Changing a minibinder against a Bacillota YbaK/prolyl-tRNA synthetase domain protein

The target is a YbaK/prolyl-tRNA synthetase domain protein from Bacillota.

Target sequence: MSVESVREVFKKDGLEDLVLHSDVISDTVENAASLLGCEPKQIAKTMSFVIGDETVLIVTSGDAKIDNPKYKAKFNSKAKMASFEEVERLTGHLPGGICPFGLKDNVKVYLDESLKRFDIVYTGGGDAHNTVKVNIDQLEKYSNYVKWVDVCKNWKE

Starting binder sequence: QRIRAFRYGNVLVVDIEEEVLPDGRRRYRFIAIIRRPDGRITRQRVTATFDPDDDDFFDLDFERFDAYAYYLVGSFHRPFFDFLRQ

The predicted pose of the binder on its target:
């Protein structure tokens, strides 16, 4: 179960409280930020891609957008997003709750530099009703990330 | 003159504008009207850019990011392109 795999990641360290539940679904970054009382930039989006046989997740700040030239330079591949029909199968998470935690074994996680601007970020939590509140150290620890990348635009002034 | 609309499953695309970019890529601006699994109807302004010589990806830009809409719209690029060429 998608949400349960996320909770289990944090339960081992007594940090289940980092997983926040809401009866209200917030469809957009802006609505999620309003519900959580944070800035839209602090909402961490998890973008899913397929490269050959691999599933790649890139976690970005809410205001950042994937920059195709930077992505291509980094991954030596055009950005091919996971399709709607396959994203749950590939990641274990539903659209609206995709996050870098509690993932299937073959999924590689990258963290985008746009996130480093913040002490606290909010990711999906497995479905549309759950959110994970983490600082950057917790994001690094619990995502089992490969590395930090710089593949986004629209977040620098 | 006619009103063009594209339907793909639970998505209706309206107000389609096309621009050919200096580098030959095509950019489409449209409104995606989506009936969600819980019965709500949501609207999103979308810009989609693709290379006509490479049909394996839309470069999608949403006015307000919405993961459900993003993955759904990203999945219909070939049917959308076929519709535009009618």
């Amino acid at each position: 179960m998608s949400v349960e795999s996320v909770r289990e990641v944090f339960k081992k360290d007594g940090l289940e409280d980092l997983v926040l539940h809401s009866d209200v679904i917030s469809d957009t970054v802006e609505n999620a930020a309003s519900l959580l009382g944070c800035e839209p930039k602090q909402i961490a989006k998890t973008m899913s891609f397929v490269i050959g046989d691999e599933t790649v997740l890139i976690v970005t700040s809410g205001d950042a957008k994937i920059d195709n030239p930077k992505y291509k330079a980094k991954f030596n591949s055009k950005a091919k997003m996971a399709s709607f029909e396959e994203v749950e199968r590939l990641t274990g998470h539903l659209p609206g709750g995709i996050c870098p935690f509690g993932l299937k074994d073959n999924v590689k996680v990258y963290l985008d530099e746009s996130l480093k601007r913040f002490d606290i970020v909010y990711t999906g939590g497995g479905d549309a009703h759950n959110t994970v509140k983490v600082n950057i150290d917790q994001l690094e620890k619990y995502s089992n990330y490969v590395k930090w990348v710089d593949v986004c635009k629209n977040w620098k002034e | 003159q006619r009103i063009r609309a594209f339907r793909y499953g639970n998505v209706l695309v309206v107000d389609i504008e096309e621009e050919v970019l200096p580098d030959g890529r095509r950019r489409y601006r449209f409104i995606a009207i989506i009936r969600r699994p819980d019965g709500r109807i949501t609207r999103q302004r979308v810009t989609a850019t693709f290379d006509p010589d490479d049909d394996d990806f839309f470069d999608l830009d949403f006015e307000r990011f919405d993961a459900y809409a993003y993955y759904l719209v990203g999945s219909f690029h070939r049917p959308f392109f076929d519709f535009l060429r009618q």

All structures and outcomes here are computed predictions, and none has been measured in an experiment.

Trial 1 makes the binder changes D59L+Y71Q+L72N, and predicted binding is weaker. In the starting design, Y71 on the binder's helix hydrogen-bonds to target S48 and nestles among target M81, F84, V87 and I98. Its neighbour L72 also meets target F84, while loop residue D59 only grazes target N68. The variant cannot be placed reliably on the target. Losing two hydrophobic side chains is a likely cause, though no change is isolated. The starting design is kept.

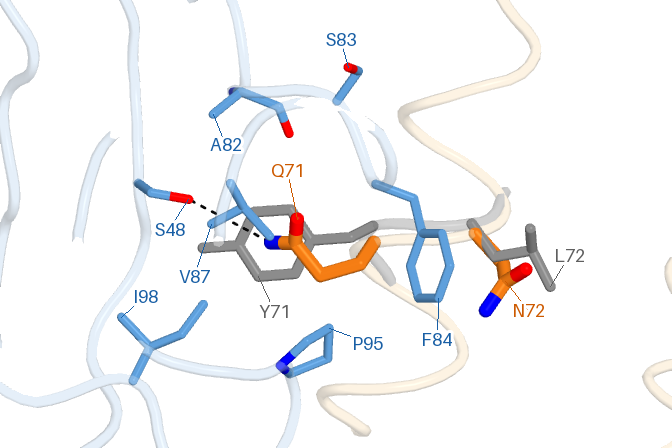
Y71Q+L72N near target S48, F84, V87 and I98, with old side chains in gray, new ones in orange and target residues in blue. The close-ups each come from a single predicted structure, whose polar contacts are dashed; a bond that most other predictions lack is treated as absent in the text.

Trial 2, R26I+R64D, is predicted to boost binding. Binder strand position 26 has no lasting contact with the target before or after. In a binder loop, R64 lies against target T28 and E30. D64 keeps both contacts and adds hydrogen bonds to T28 and the E30 backbone. These may outweigh the like charge of E30, although an indirect contribution from R26I is possible. Both changes are carried forward.

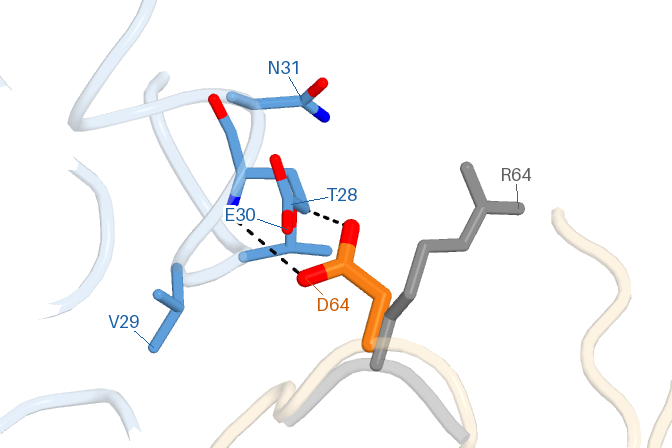
R64D beside target T28, V29, E30 and N31.

Trial 3 tries D59W, and the modelled interface deteriorates. The binder's aspartate brushes target N68 and K153, whereas the tryptophan rests on target I66 and A79. Binder Y71 also gains contact with target A82. Added contact is not enough here, perhaps because the loop accommodates a bulky ring poorly. The change is dropped.

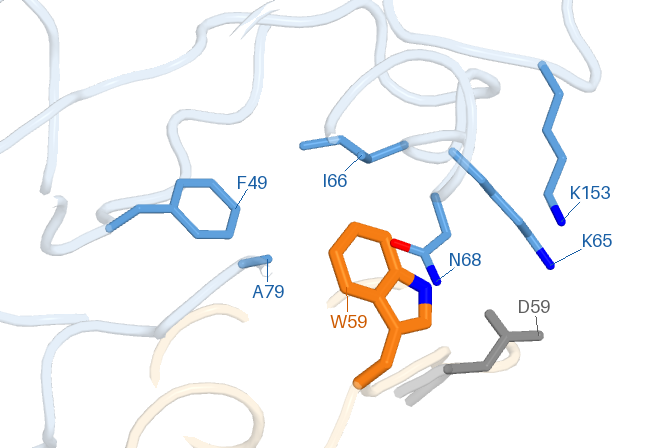
D59W among target I66, N68, A79 and K153.

In trial 4, D54W+D66N is predicted to bind much worse than the best design so far. Both positions lie in binder loops: D54 forms a salt bridge with target K78, and D66 sits against target D27 and T28. No dependable bound structure emerges, so the lost charge pair is only a plausible explanation. Both aspartates stay.

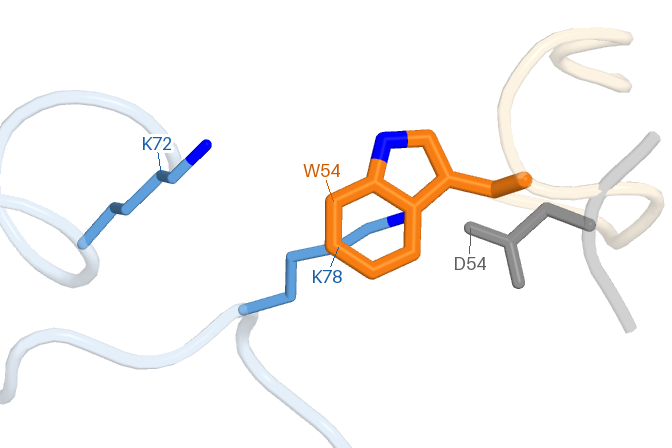
D54W near target K72 and K78, with the variant laid onto the earlier design's pose.

With D61S+Y71K in trial 5, predicted binding is far weaker. The changes remove the binder loop's acidic partner for target K65 and put a charge where the tyrosine meets the hydrophobic patch around target F84. Either could be costly, but the variant's placement is too uncertain to tell. Neither is kept.

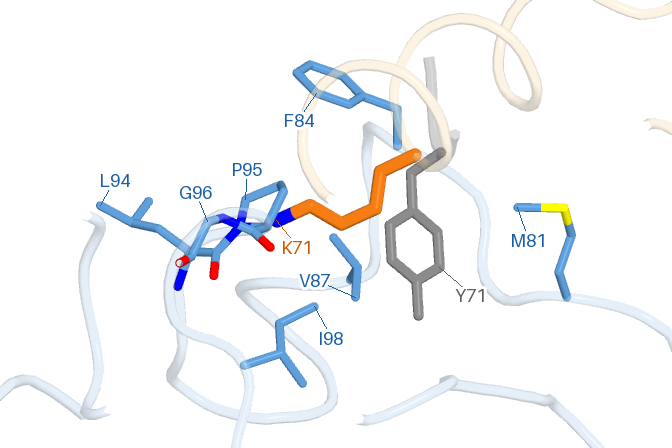
Y71K near target M81, F84, V87 and I98, with the variant overlaid on the earlier design's pose.

Trial 6, R36Q alone, is predicted to diminish binding sharply. R36 reaches from a binder strand to form a salt bridge with target D27. Neutral glutamine cannot replace that pairing, and the variant finds no convincing fit, which suggests that positive charge matters here. The change is discarded.

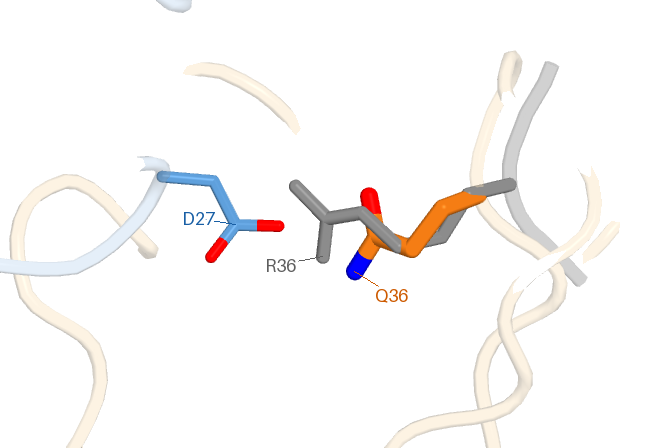
R36Q beside target D27, with the variant superimposed on the earlier design's pose.

Trial 7 combines D59L+S75Q, and the modelled interface deteriorates greatly. Binder L59 gains contact with target I66. On the binder's helix, S75 hydrogen-bonds to the backbone of target F84, whereas Q75 merely leans on that residue, and binder L72 loses touch with it. A small hydroxyl side chain may suit this spot better, though the two changes are not separated. Both are set aside.

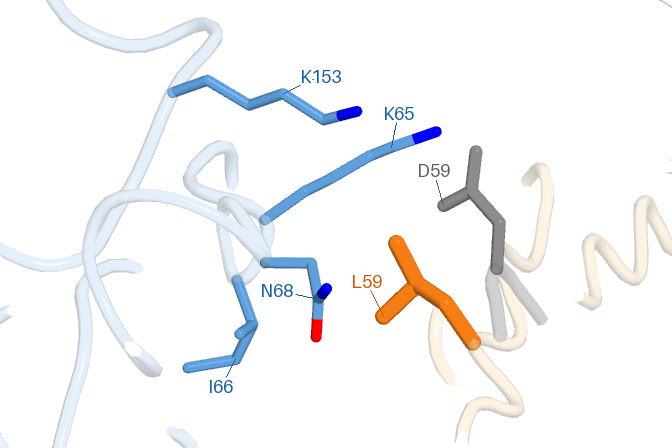
D59L among target K65, I66, N68 and K153.

In trial 8, R40M+D59K is predicted to bind far worse. Methionine removes the salt bridge from binder strand residue R40 to target D27, and lysine brings a positive charge to a position near target K153. Both are plausible penalties, but there is no trustworthy complex in which to check them. The best design so far stands.

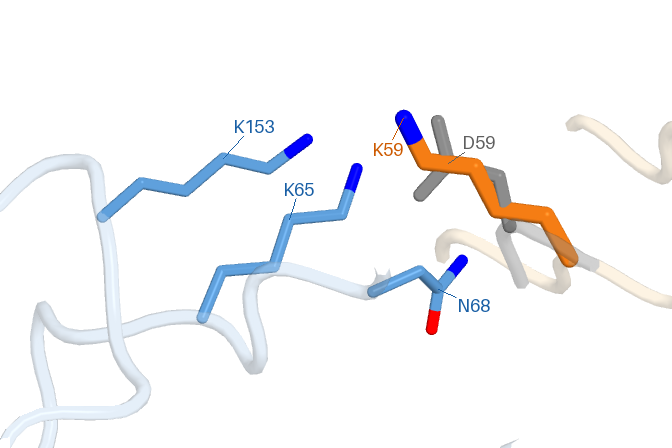
D59K near target K65, N68 and K153, with the variant laid onto the earlier design's pose.

Trial 9 makes L72V, and predicted binding is weaker. Valine still touches target F84, but binder F65 loses contact with target M47. The shorter, beta-branched side chain is less suited to a helix and may shift how the binder sits. Leucine stays.

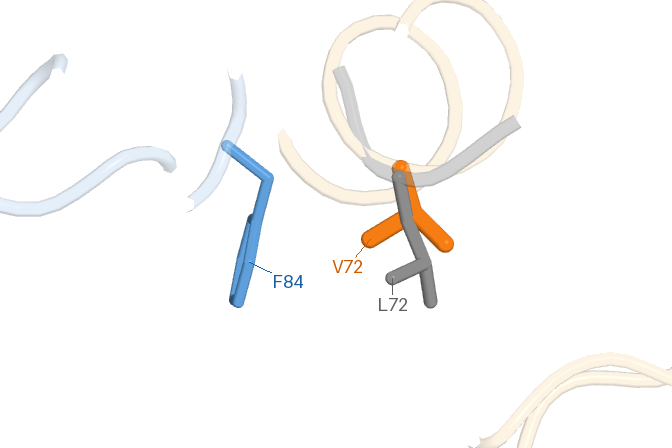
L72V beside target F84.

Trial 10, Y68F, is predicted to diminish binding greatly. Binder helix residue Y68 lies against target F84 and P95, and without its hydroxyl the binder has no reliable placement. The contacts do not explain this, since they show no hydrogen bond from that hydroxyl to the target. Tyrosine is retained.

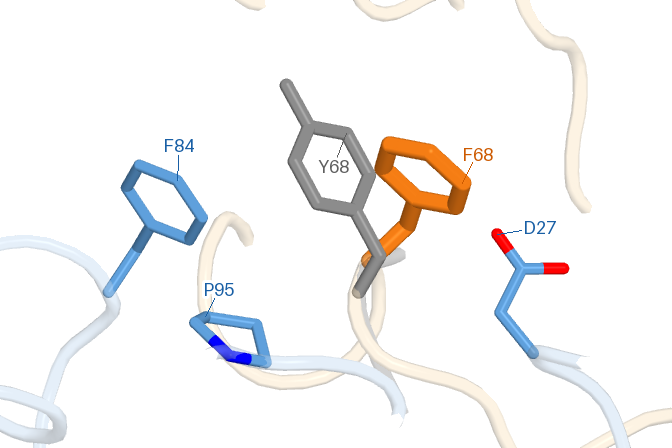
Y68F near target D27, F84 and P95.

After D59E+D64E+Y68I in trial 11, predicted binding is much weaker. Lengthening binder D64 could disturb its hydrogen bonds to target T28 and E30, and isoleucine removes the ring that meets target F84 and P95. The bound arrangement is uncertain, and no single change can be blamed. All are dropped.

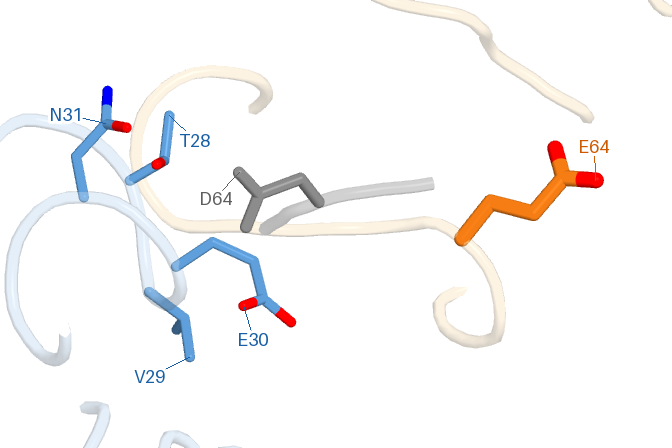
D64E near target T28 and E30, with the variant overlaid on the earlier design's pose.

Trial 12, D64Y+L72Q, is predicted to bind worse. Binder Y64 gives up the aspartate's hydrogen bonds and makes no stable contact, while Q72 still meets target F84. New hydrogen bonds appear at binder D59, F62 and A67, but binder R36, F65 and Y71 lose packing against target D27, M47 and M81, respectively. The losses seem to outweigh the gains, and neither change is kept.

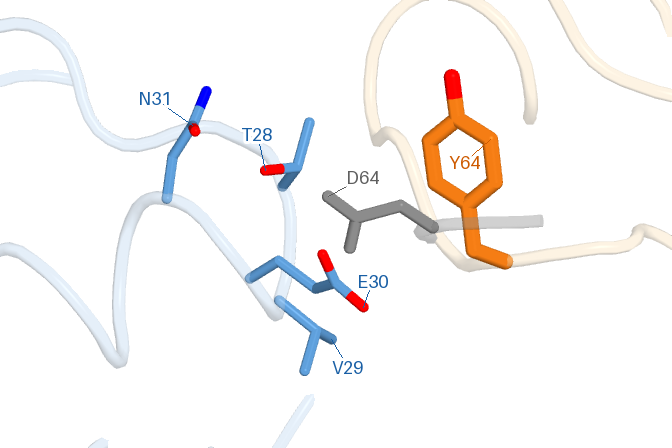
D64Y beside target T28, V29, E30 and N31.

Trial 13 introduces R36K+F58Y+D59N, and the modelled interface improves. Binder K36 preserves the salt bridge to target D27. At binder strand position 58, phenylalanine touches only target K78, while tyrosine extends along K78, A79 and K80. Binder N59 settles against target N68 and hydrogen-bonds to the backbone of target A79, including through its own backbone.

Nearby, binder D51 and D56 gain salt bridges to target K78 and K80, and binder L60 meets target M81. In exchange, binder D64 lets go of target T28, and binder D61 no longer packs against target K65. A closer fit along target residues 78 to 81 probably explains the gain, though the credit cannot be divided. All three changes are carried forward.

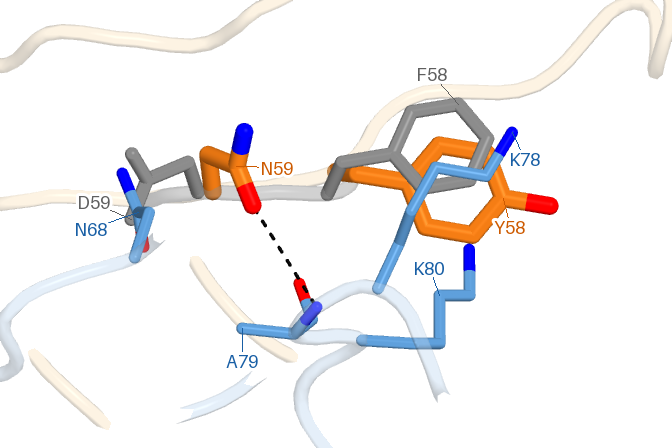
F58Y+D59N near target N68, K78, A79 and K80, with the old binder laid onto the new pose.

With H77R in trial 14, predicted binding is stronger. The histidine, in a loop after the binder's helix, has no consistent target contact. Arginine reaches the backbone of target M81 and hydrogen-bonds to it, apparently gaining more than it pays for approaching the positive charge of target K80. This becomes the best design so far.

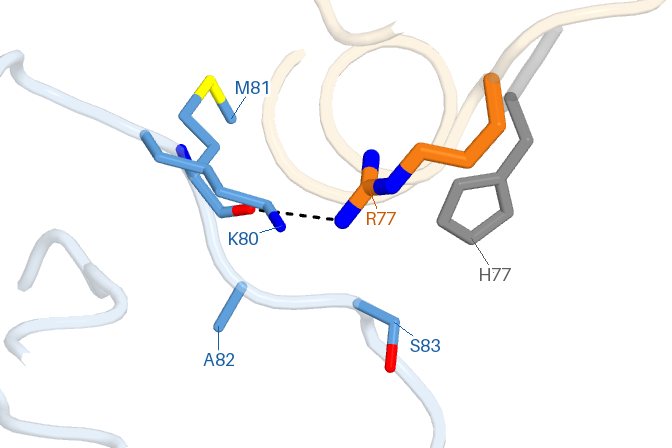
H77R beside target K80, M81, A82 and S83.

Trial 15, F57L, is predicted to bind much worse. Binder strand residue F57 only skims target K80. Leucine contacts target M81, and binder D64 picks up target E30. However, binder N59 loses a hydrogen bond to target A79, binder F62 leaves target M81, and binder E63 loses its backbone hydrogen bond to target K65. The phenylalanine may therefore help shape the following loop, and it stays.

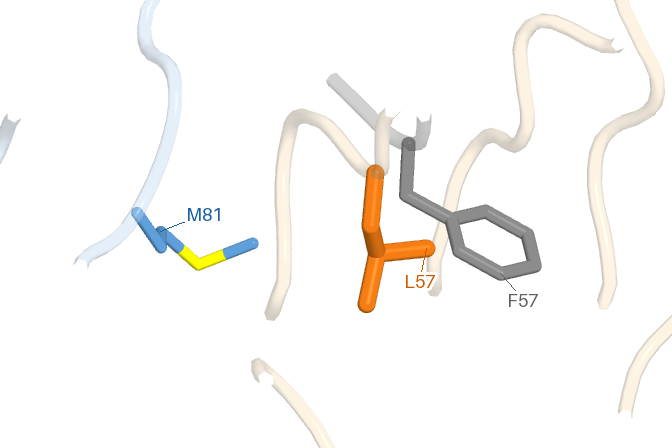
F57L beside target M81.

Trial 16 applies R40M+F62Y+E63D, and the modelled interface deteriorates severely. Binder M40 lacks the salt bridge to target D27 and scarcely reaches target I25, on which the arginine rests. Binder loop positions 62 and 63 both lose their backbone hydrogen bonds to target K65, and Y62 no longer lies on target M81. Binder Y58 and N59 also lose contacts, although Y71 gains one with target S48. Any of the changes could contribute, and none is kept.

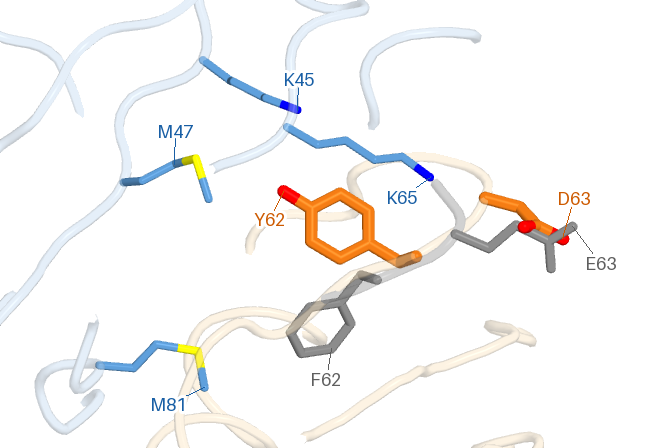
F62Y+E63D near target K45, M47, K65 and M81.

The best design overall comes from trial 14. It carries R26I+R36K+F58Y+D59N+R64D+H77R and is predicted to bind far better than the start, with a confidently modelled interface.

Final binder sequence: QRIRAFRYGNVLVVDIEEEVLPDGRIRYRFIAIIRKPDGRITRQRVTATFDPDDDDFYNLDFEDFDAYAYYLVGSFRRPFFDFLRQ

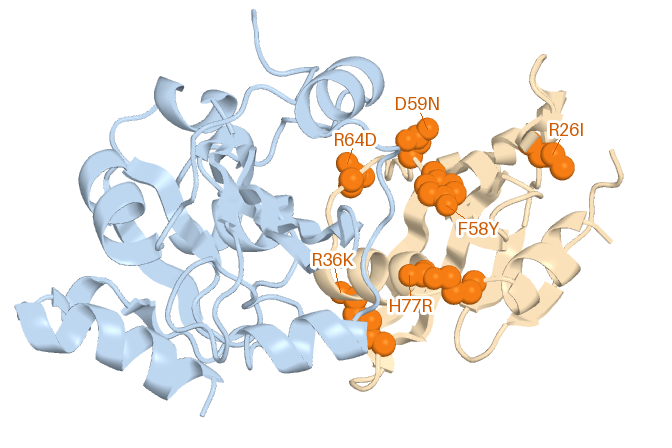
The whole final complex, with the target in pale blue, the binder in pale orange and side chains that differ from the start as orange spheres.

For this target, the predictions favor complementary charges: positive side chains at binder positions 36 and 40 for target D27, and aspartates at binder positions 51, 54, 56 and 61 for target K78, K80 and K65. They also favor hydrogen bonds to the target's backbone, made by binder N59, S75 and R77 and by the main chain of F65 and A67. Among the binder's aromatic residues, Y58 lies along target K78 and K80, while Y70 and Y71 cover the hydrophobic surface of target M47, M81, F84, V87 and I98.

Single changes argue for keeping binder F57, Y68 and L72, even though none is a main contact in the final model. The predictions disfavor glutamine at binder position 36 and tryptophan at 59. Less certainly, because the evidence comes from combined changes, they also warn against removing other salt bridges, putting glutamine or lysine at position 71, enlarging S75, or disturbing the loop at F62 and E63.